The starting design was a 126-residue nanobody that sat against its target, the PurS subunit of phosphoribosylformylglycinamidine synthase from a Bacillota bacterium, mainly through its long CDR3 loop. All structures here were computed rather than measured, so every effect on binding is a prediction.

Target sequence: MKFQGKIKIKLRPSILDPHAHATMKVLQTQGYSNVESLLIGKFMEVVVEAPSLEEAENLIHLLCQEVLTNPIMEDYELEVREV

Starting design: QVQLQESGGGLVQAGGSLRLSCAASGGRLSRGLMAWFRQAPGKAREFAAGISWEDGTTDYEDSVKGRFTISRDNAKNTMYLQMNSLKPEDTAVYYCAAAKGHNTRYLRRRGVYIYWGKGTQVTVSS

The two are predicted to dock like this:
């Protein structure tokens, strides 16, 4: 059976994001001084073969922790569905 | 690489207390989620208590809430489970588990834990 994982990835709150910081500076320089915050993240979709939804979820959690994200720097949220 | 080792299990009378320890070898524990799971005879392994290493957020299975306290000691690279007011139904093999991720949304999810100890037996006699 095939399952799709939708993964939202963002830097942990304690980690400074240089891209977001630089973008905020540009926004303020261009007159958008009422922009209070900016968060830039990643979105991934992965398709896996697994015998069940639970096993697909476990596999994708493993992939996130080992390969798809950096657990030191990033947090992820996962949703899985059969496809 | 990282190996988890539980200690502190044993035989105790109902109403008594035990303190379980979980130490890492072969490297430092990741600063992610950690938990204690337990497996009673003939039952599935179930979540008992969990902690976020990063911010100290804790969660407990309802049947142990108020009796068990999970904690960590960063200097000793060790997690603890203080078990008070023990009941015969607390008899189980207790497993220490660790994940690399930090999201407390998954604190109870068995499948997020990638490092497991071999377990320590806790037996509570009536």

Residues are numbered sequentially along each chain, not by an antibody scheme. CDR3 lay across a helical surface and a neighboring strand of the target. On the helical side, binder K100, R109 and I114 met target E66, E57 and L62, respectively, while the backbone at binder K100, G101 and V112 hydrogen-bonded to target Q65. Along the strand, binder N103, R105 and Y106 met target Y76, E77 and L78. The target's loop residue R12 lay against binder H102 and formed a salt bridge with E54 of CDR2. Both chains have an E54, so its owner is always stated.

Each trial made swaps in the binder and compared the result with the parent, the best design up to that point.

With G101M/H102K introduced, predicted affinity fell sharply. In the parent, G101 had made a backbone hydrogen bond to target Q65, and H102 had rested on target R12 while bonding to the backbone of P71. The variant could not be placed reliably. Lysine may have been repelled by R12, or methionine may have been too long for the site.

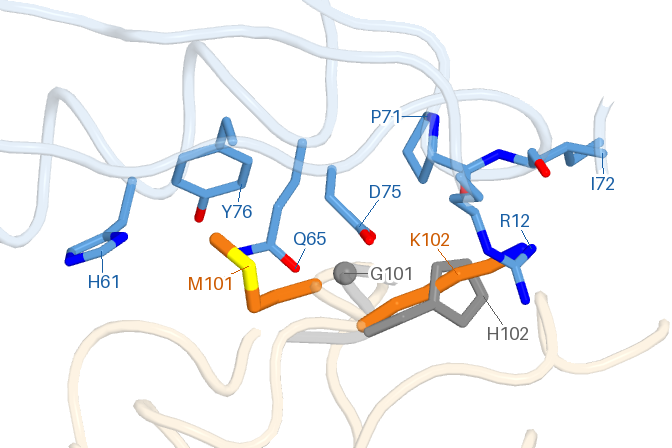
G101M/H102K laid onto the parent's pose near target R12, Q65 and P71, with old side chains gray, new ones orange and target residues blue. In every panel, a dashed line is a polar contact in that particular model; the text follows the consensus of the predictions, so the two can differ.

K100N/I114V yielded a binder expected to grip the target less firmly. K100 had lain along target Q65 and P71 and paired with E66, while I114 had touched target L62. Both replacements were shorter and may have covered less of that surface, although no dependable pose emerged to show it.

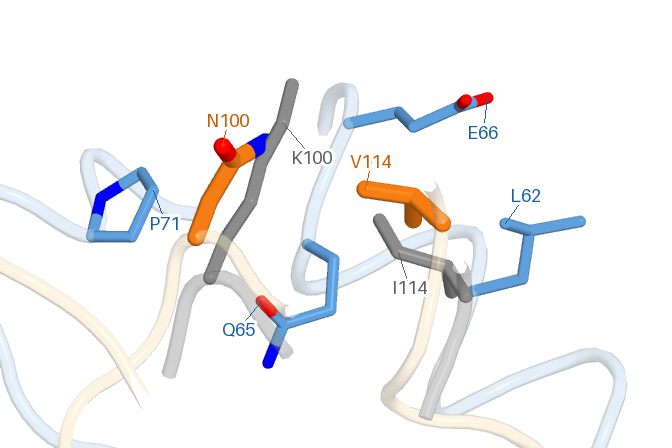
K100N/I114V beside target L62, Q65, E66 and P71.

K100M/I114Y, at the same positions, rendered the binder far less potent in the prediction, and its placement was uncertain. Methionine kept much of lysine's length without the charge. Tyrosine put a broad ring where isoleucine had fitted against target L62, making crowding there a plausible cause.

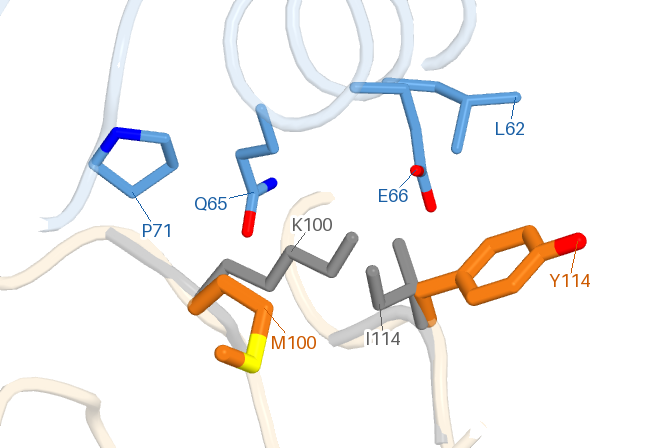
K100M/I114Y overlaid on the parent's pose, with target L62, Q65, E66 and P71.

For K100R/Y106Q, predicted binding held about steady. R100 stayed against target Q65 and P71 and added a hydrogen bond to the Q65 backbone, but made no salt bridge with E66. Q106 gave up the tyrosine's contacts with target H61 and L78. Elsewhere, binder G101, N103 and R109 lost contacts, while G111 and Y113 gained backbone bonds to target N58 and Y115 bonded to E66. The gains and losses apparently balanced, and the parent was kept.

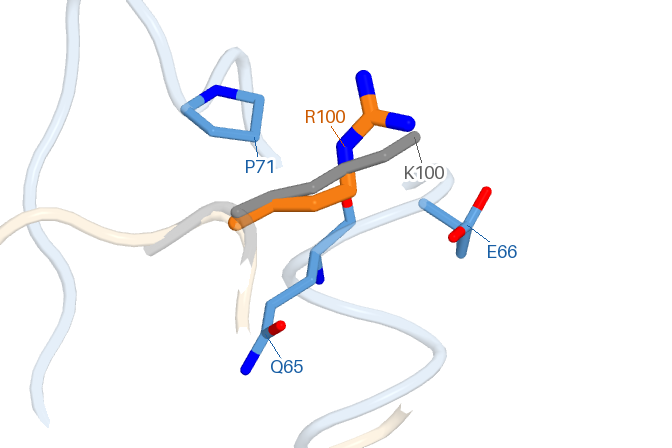
K100R beside target Q65, E66 and P71.

The computed verdict on K100Y/V112L was a large loss. The parent's backbone had bonded to target Q65 at both positions, and the variant had no convincing pose. Extra bulk at either site might have held the loop too far away for those bonds to form.

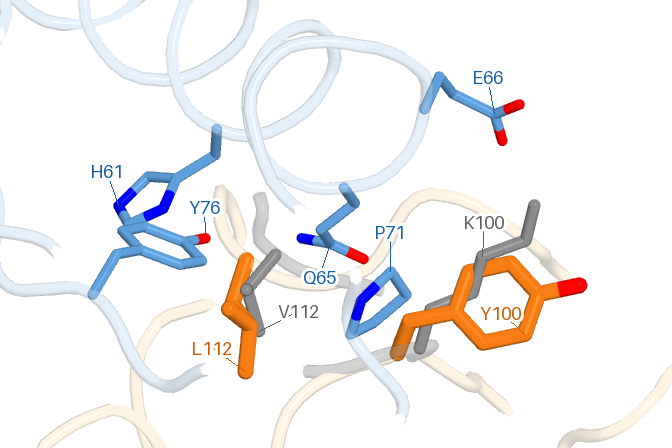
K100Y/V112L among target H61, Q65, E66, P71 and Y76.

With E54H/N103K introduced, modeled affinity dropped steeply. Histidine removed the negative charge with which binder E54 had paired with target R12. Lysine replaced the short amide of N103, which had bonded to the backbone of target Y76. With no trustworthy pose, the two effects could not be separated.

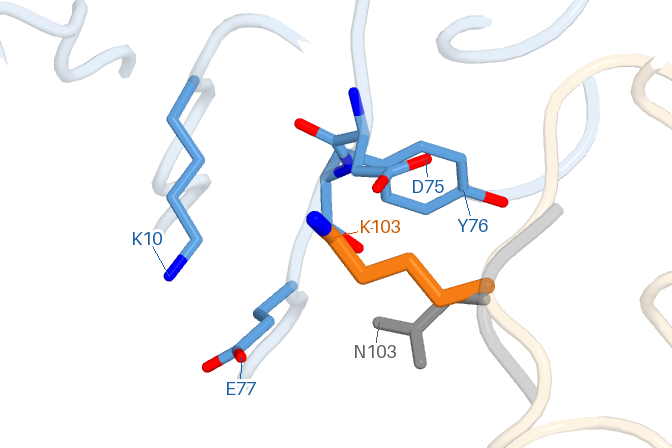
N103K placed on the parent's pose, near target K10, D75, Y76 and E77.

K100E/R105H gave a binder predicted to hold the target more weakly, and its position was unresolved. The parent had salt bridges from K100 to target E66 and from R105 to target E77. Glutamate at 100 would bring like charges together, which may have cost more than simply losing a bridge.

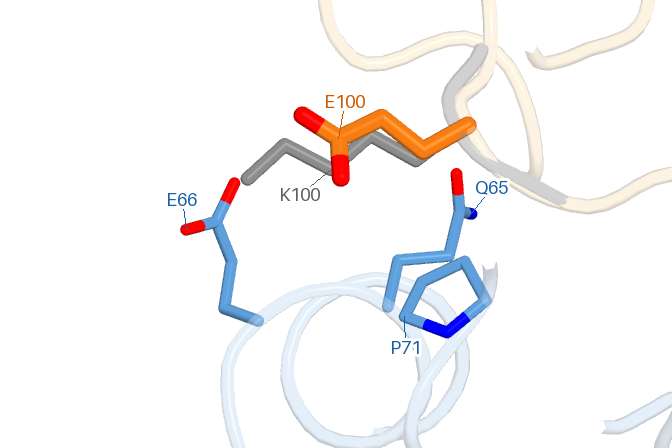
K100E near target Q65, E66 and P71.

H102Y/N103H made the binder much less potent in the model. Both original side chains had hydrogen-bonded to the target's backbone, H102 at P71 and N103 at Y76. Such bonds depend on length and angle, which the larger replacements may not have matched, though the variant's pose was too uncertain to tell.

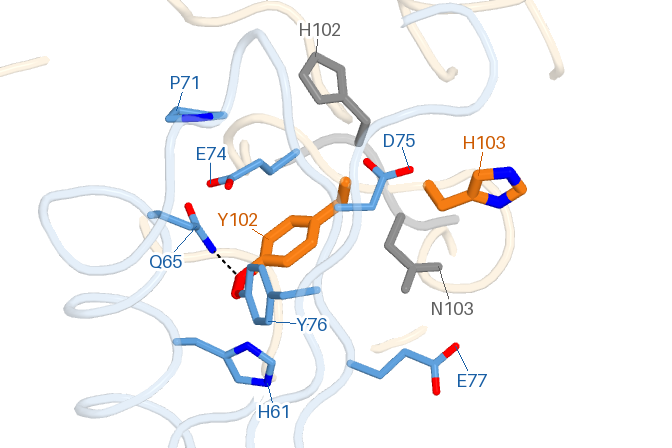
H102Y/N103H with target residues including P71, D75 and Y76.

In the case of Y106F/I114L, predicted binding deteriorated greatly and no reliable pose was found. Phenylalanine kept the ring that had lain on target H61 but lacked the hydroxyl to bond with the L78 backbone. Leucine moved the branch point of the side chain facing target L62. Since a binder carrying Y106Q had held level, the missing bond to L78 seemed an incomplete explanation, and the shape at 114 may have mattered.

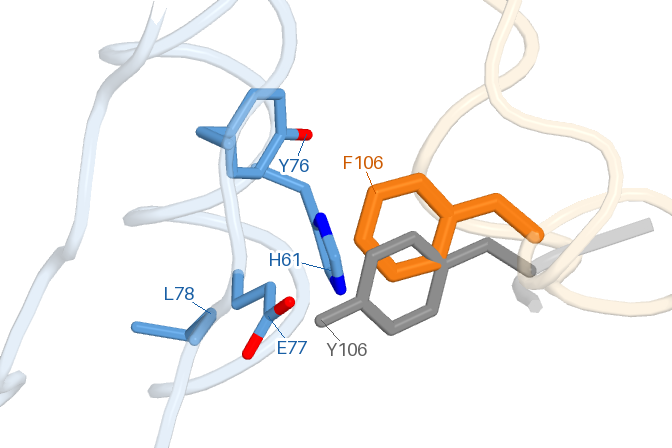
Y106F beside target H61, Y76, E77 and L78.

The prediction for R105I/V112A was a gain. I105 traded the salt bridge with target E77 for packing against that residue. A112 kept the backbone bond to target Q65 and now nestled against H61, suggesting that a smaller side chain let the loop settle closer. Binder Y115 gained a hydrogen bond to target E66, while G101, N103 and R109 lost their contacts with target Q65, Y76 and H61, respectively. Neither swap could be credited alone, and both were carried into the new parent.

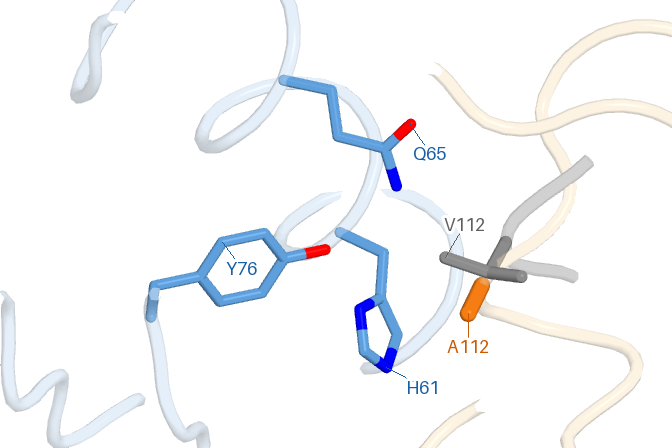
V112A beside target H61, Q65 and Y76.

With K100P/G111E introduced, computed affinity fell a long way, and the binder could not be docked with confidence. Proline has no backbone NH and restricts the chain, so it may have disturbed the bonding of position 100 to target Q65. G111 had only grazed target N58 and H61, and glutamate there added negative charge close to target E54 and E57.

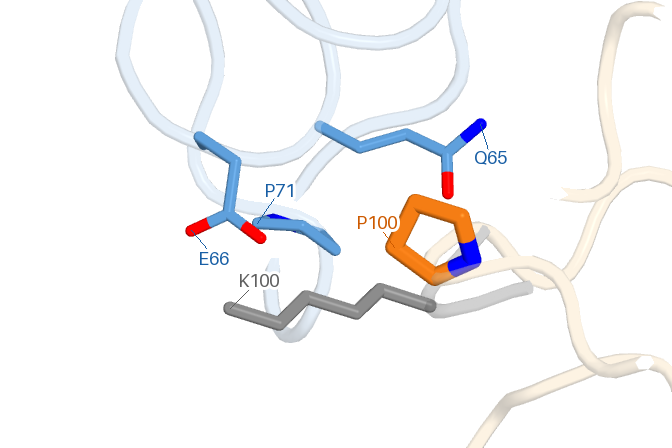
K100P superimposed on the parent's pose, with target Q65, E66 and P71.

R110W/A112S produced a binder expected to grip far less firmly. R110 had formed a salt bridge with target E54, whereas W110 merely lay against it. S112 preserved alanine's contacts with target H61 and Q65. The lost charge pair was thus the more visible cause, although a polar hydroxyl at the snug 112 site could also have contributed.

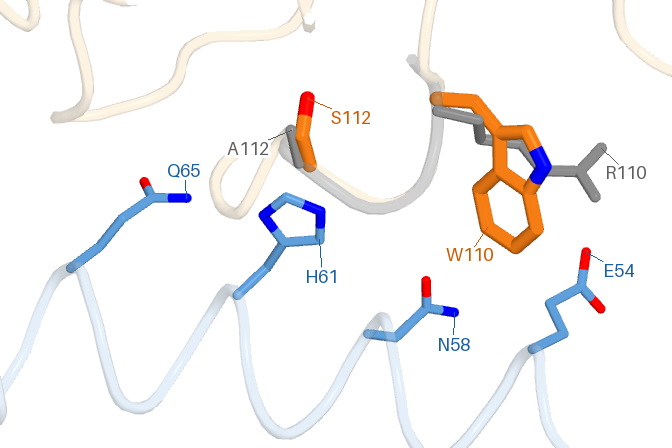
R110W/A112S facing target E54, N58, H61 and Q65.

A99F/G101E lowered the binder's predicted potency. Both positions had made only glancing contact before. F99 now pressed on target Q65 and Y76, while E101 bonded to target T69 and lay against P71 and Y76, but brought its charge close to D75. Binder H102 lost its hold on target R12 and P71, and R31 of CDR1 moved in, placing its positive charge beside R12. Displacement of H102 and the two like-charge pairings probably outweighed the added contacts.

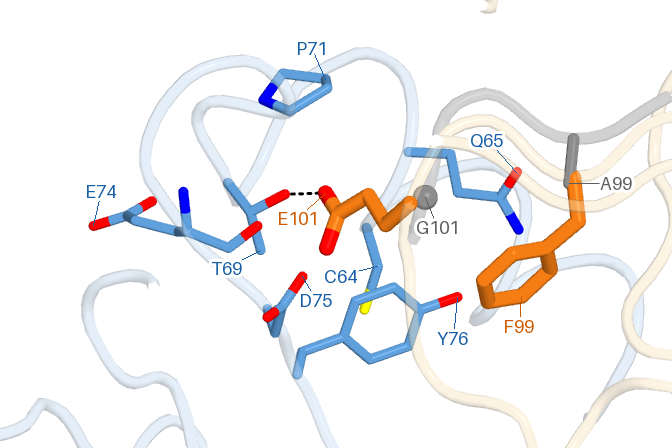
A99F/G101E among target residues including Q65, T69, P71, D75 and Y76.

For G101T/G111P, predicted binding improved. Each glycine had scarcely met the target. T101 now rested on target Q65, while P111 fitted against target E54, E57 and N58 and made a backbone hydrogen bond to N58. Binder H102 lost its bond to the target P71 backbone. Compact, uncharged side chains plausibly filled spare room and stiffened the loop without the length or charge of the earlier replacements. This pair joined the parent.

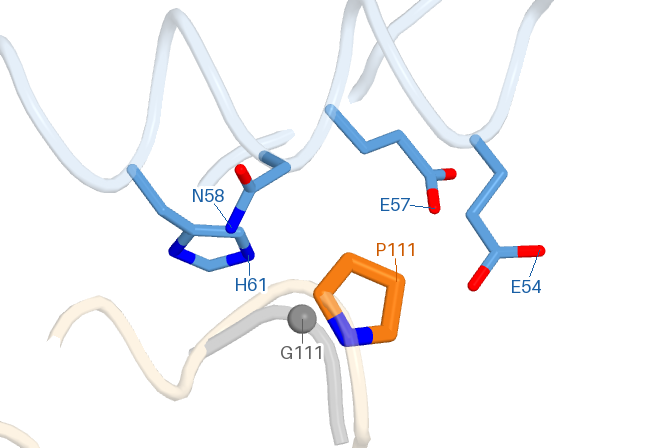
G111P against target E54, E57, N58 and H61.

The modeled result of N103Y/P111E was a heavy loss, with no well-defined pose. N103 had by now been resting on target D75, where tyrosine may have been too large. Glutamate at 111 removed proline's close fit and again offered an acid to an acidic patch of the target.

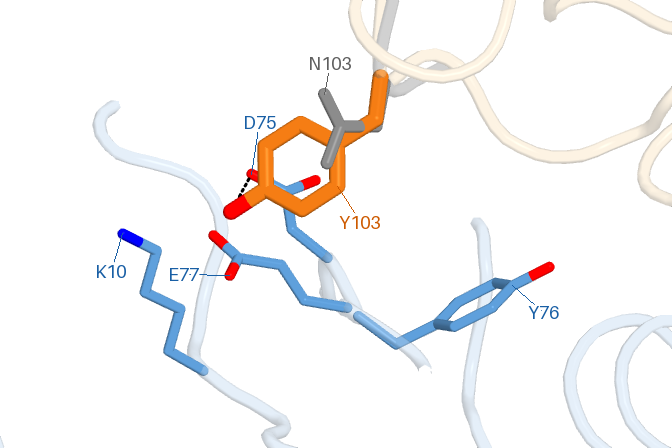
N103Y near target K10, D75, Y76 and E77.

With E54Q/A112R introduced, expected affinity declined. Binder Q54 reduced the salt bridge with target R12 to a hydrogen bond. R112 kept its contacts with target H61 and Q65 and reached on to Y76, and binder T101 and I114 also gained contacts. However, binder Y106 lost its packing on target H61 and Y76 and its bond to L78. The long arginine seemed to have taken space that the tyrosine had used.

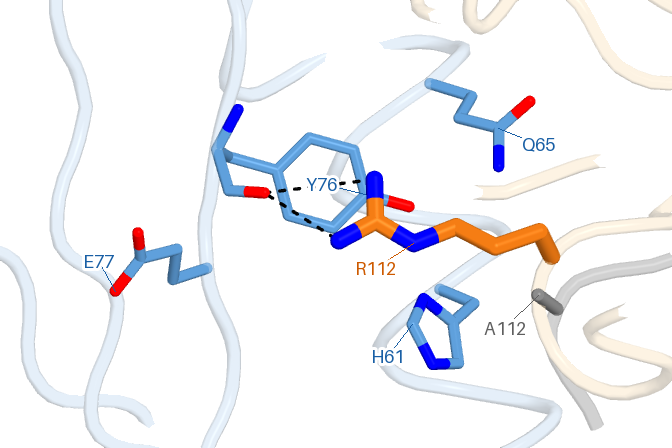
A112R among target H61, Q65, Y76 and E77.

R31I/S52R yielded a binder predicted to grip the target more firmly, and it became the parent. Neither position, in CDR1 and CDR2 respectively, made steady contact with the target before or after, so the contacts did not explain the gain. An indirect effect on loop shape or charge distribution was possible.

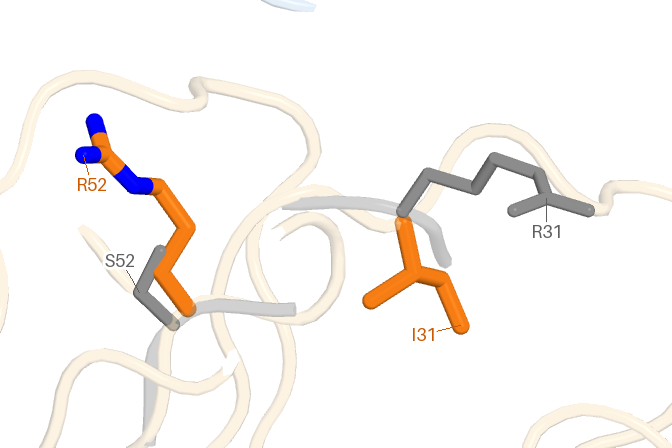
R31I/S52R, with no target residue close enough to be drawn.

E54D/K100L left the binder about as potent as before in the prediction, and the parent was retained. Binder D54 kept the salt bridge with target R12. L100 lost lysine's contacts with target E66 but kept the backbone bond to Q65 and the packing on Q65 and P71. Binder H102 regained its bond to target P71, while binder R52 came near the like charge of R12. As with arginine earlier, position 100 appeared able to do without its salt bridge when its other contacts survived.

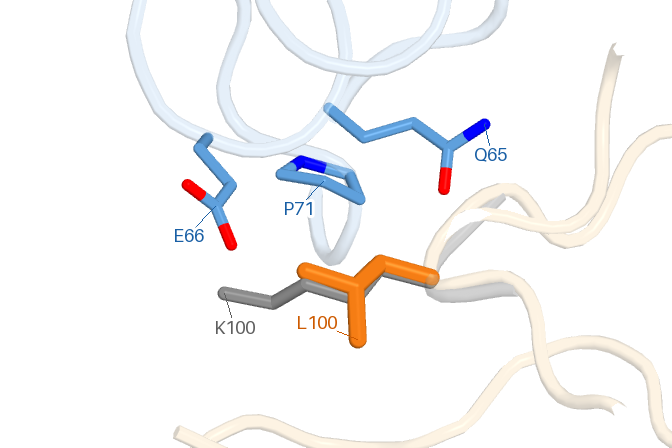
K100L beside target Q65, E66 and P71.

For A99L/R110Q, computed binding deteriorated severely. L99, like alanine, only brushed target Q65, while Q110 lost the salt bridge and hardly reached target E54. Binder T101, Y113 and I114 also lost contacts, with target Q65, N58 and E66, respectively. This second large loss involving R110 suggested that its charge pair helped to anchor the loop, though neither trial changed it alone.

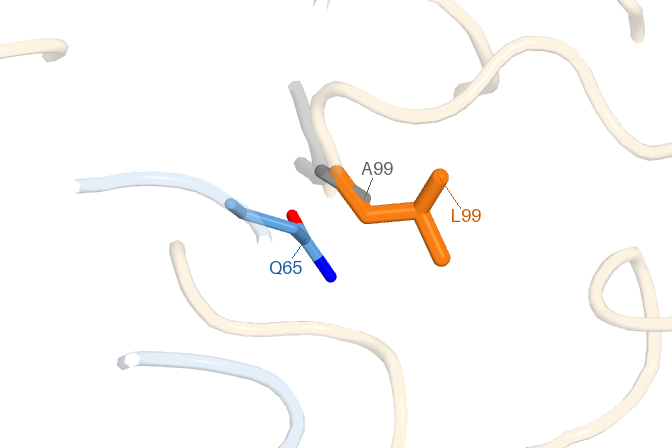
A99L next to target Q65.

The best design overall carried R31I/S52R/G101T/R105I/G111P/V112A. It had a confidently modeled interface and was predicted to bind far better than the starting design.

Final design: QVQLQESGGGLVQAGGSLRLSCAASGGRLSIGLMAWFRQAPGKAREFAAGIRWEDGTTDYEDSVKGRFTISRDNAKNTMYLQMNSLKPEDTAVYYCAAAKTHNTIYLRRRPAYIYWGKGTQVTVSS

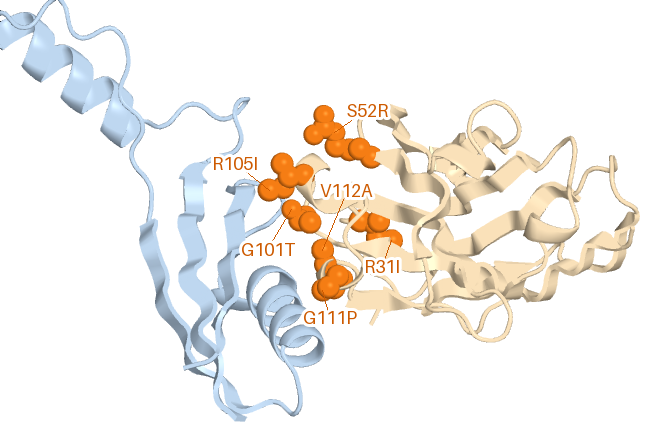
The final complex, with the target pale blue, the binder pale orange and side chains that differ from the start as orange spheres.

Because swaps always came in pairs, preferences at single positions remain inferences. The predictions favor a CDR3 whose backbone bonds to target Q65 from positions 100 and 112, and to target N58 from 111 and 113. Compact side chains suit this close approach: threonine at 101, proline at 111 and alanine at 112. Around them, the favored arrangement has isoleucine at 114 on target L62, Q65 and E66, Y115 bonded to E66, and Y106 against H61 and Y76 with a bond to L78. It keeps H102 on target R12 and the small N103 on D75.

Two charge pairs appear worth preserving: binder R110 with target E54, and an acid at binder 54 with target R12. Others look negotiable. Isoleucine served at 105 against target E77, and arginine or leucine could stand in for lysine at 100 against Q65 and P71. Outside the interface, I31 and R52 were favored together for reasons the contacts did not reveal.

The predictions argue against glutamate at 100, 101 or 111, where the target is already acidic, against larger side chains at 99, 102, 103 or 112, and against reshaping I114. They favor added contacts only where these leave the neighboring anchors in place.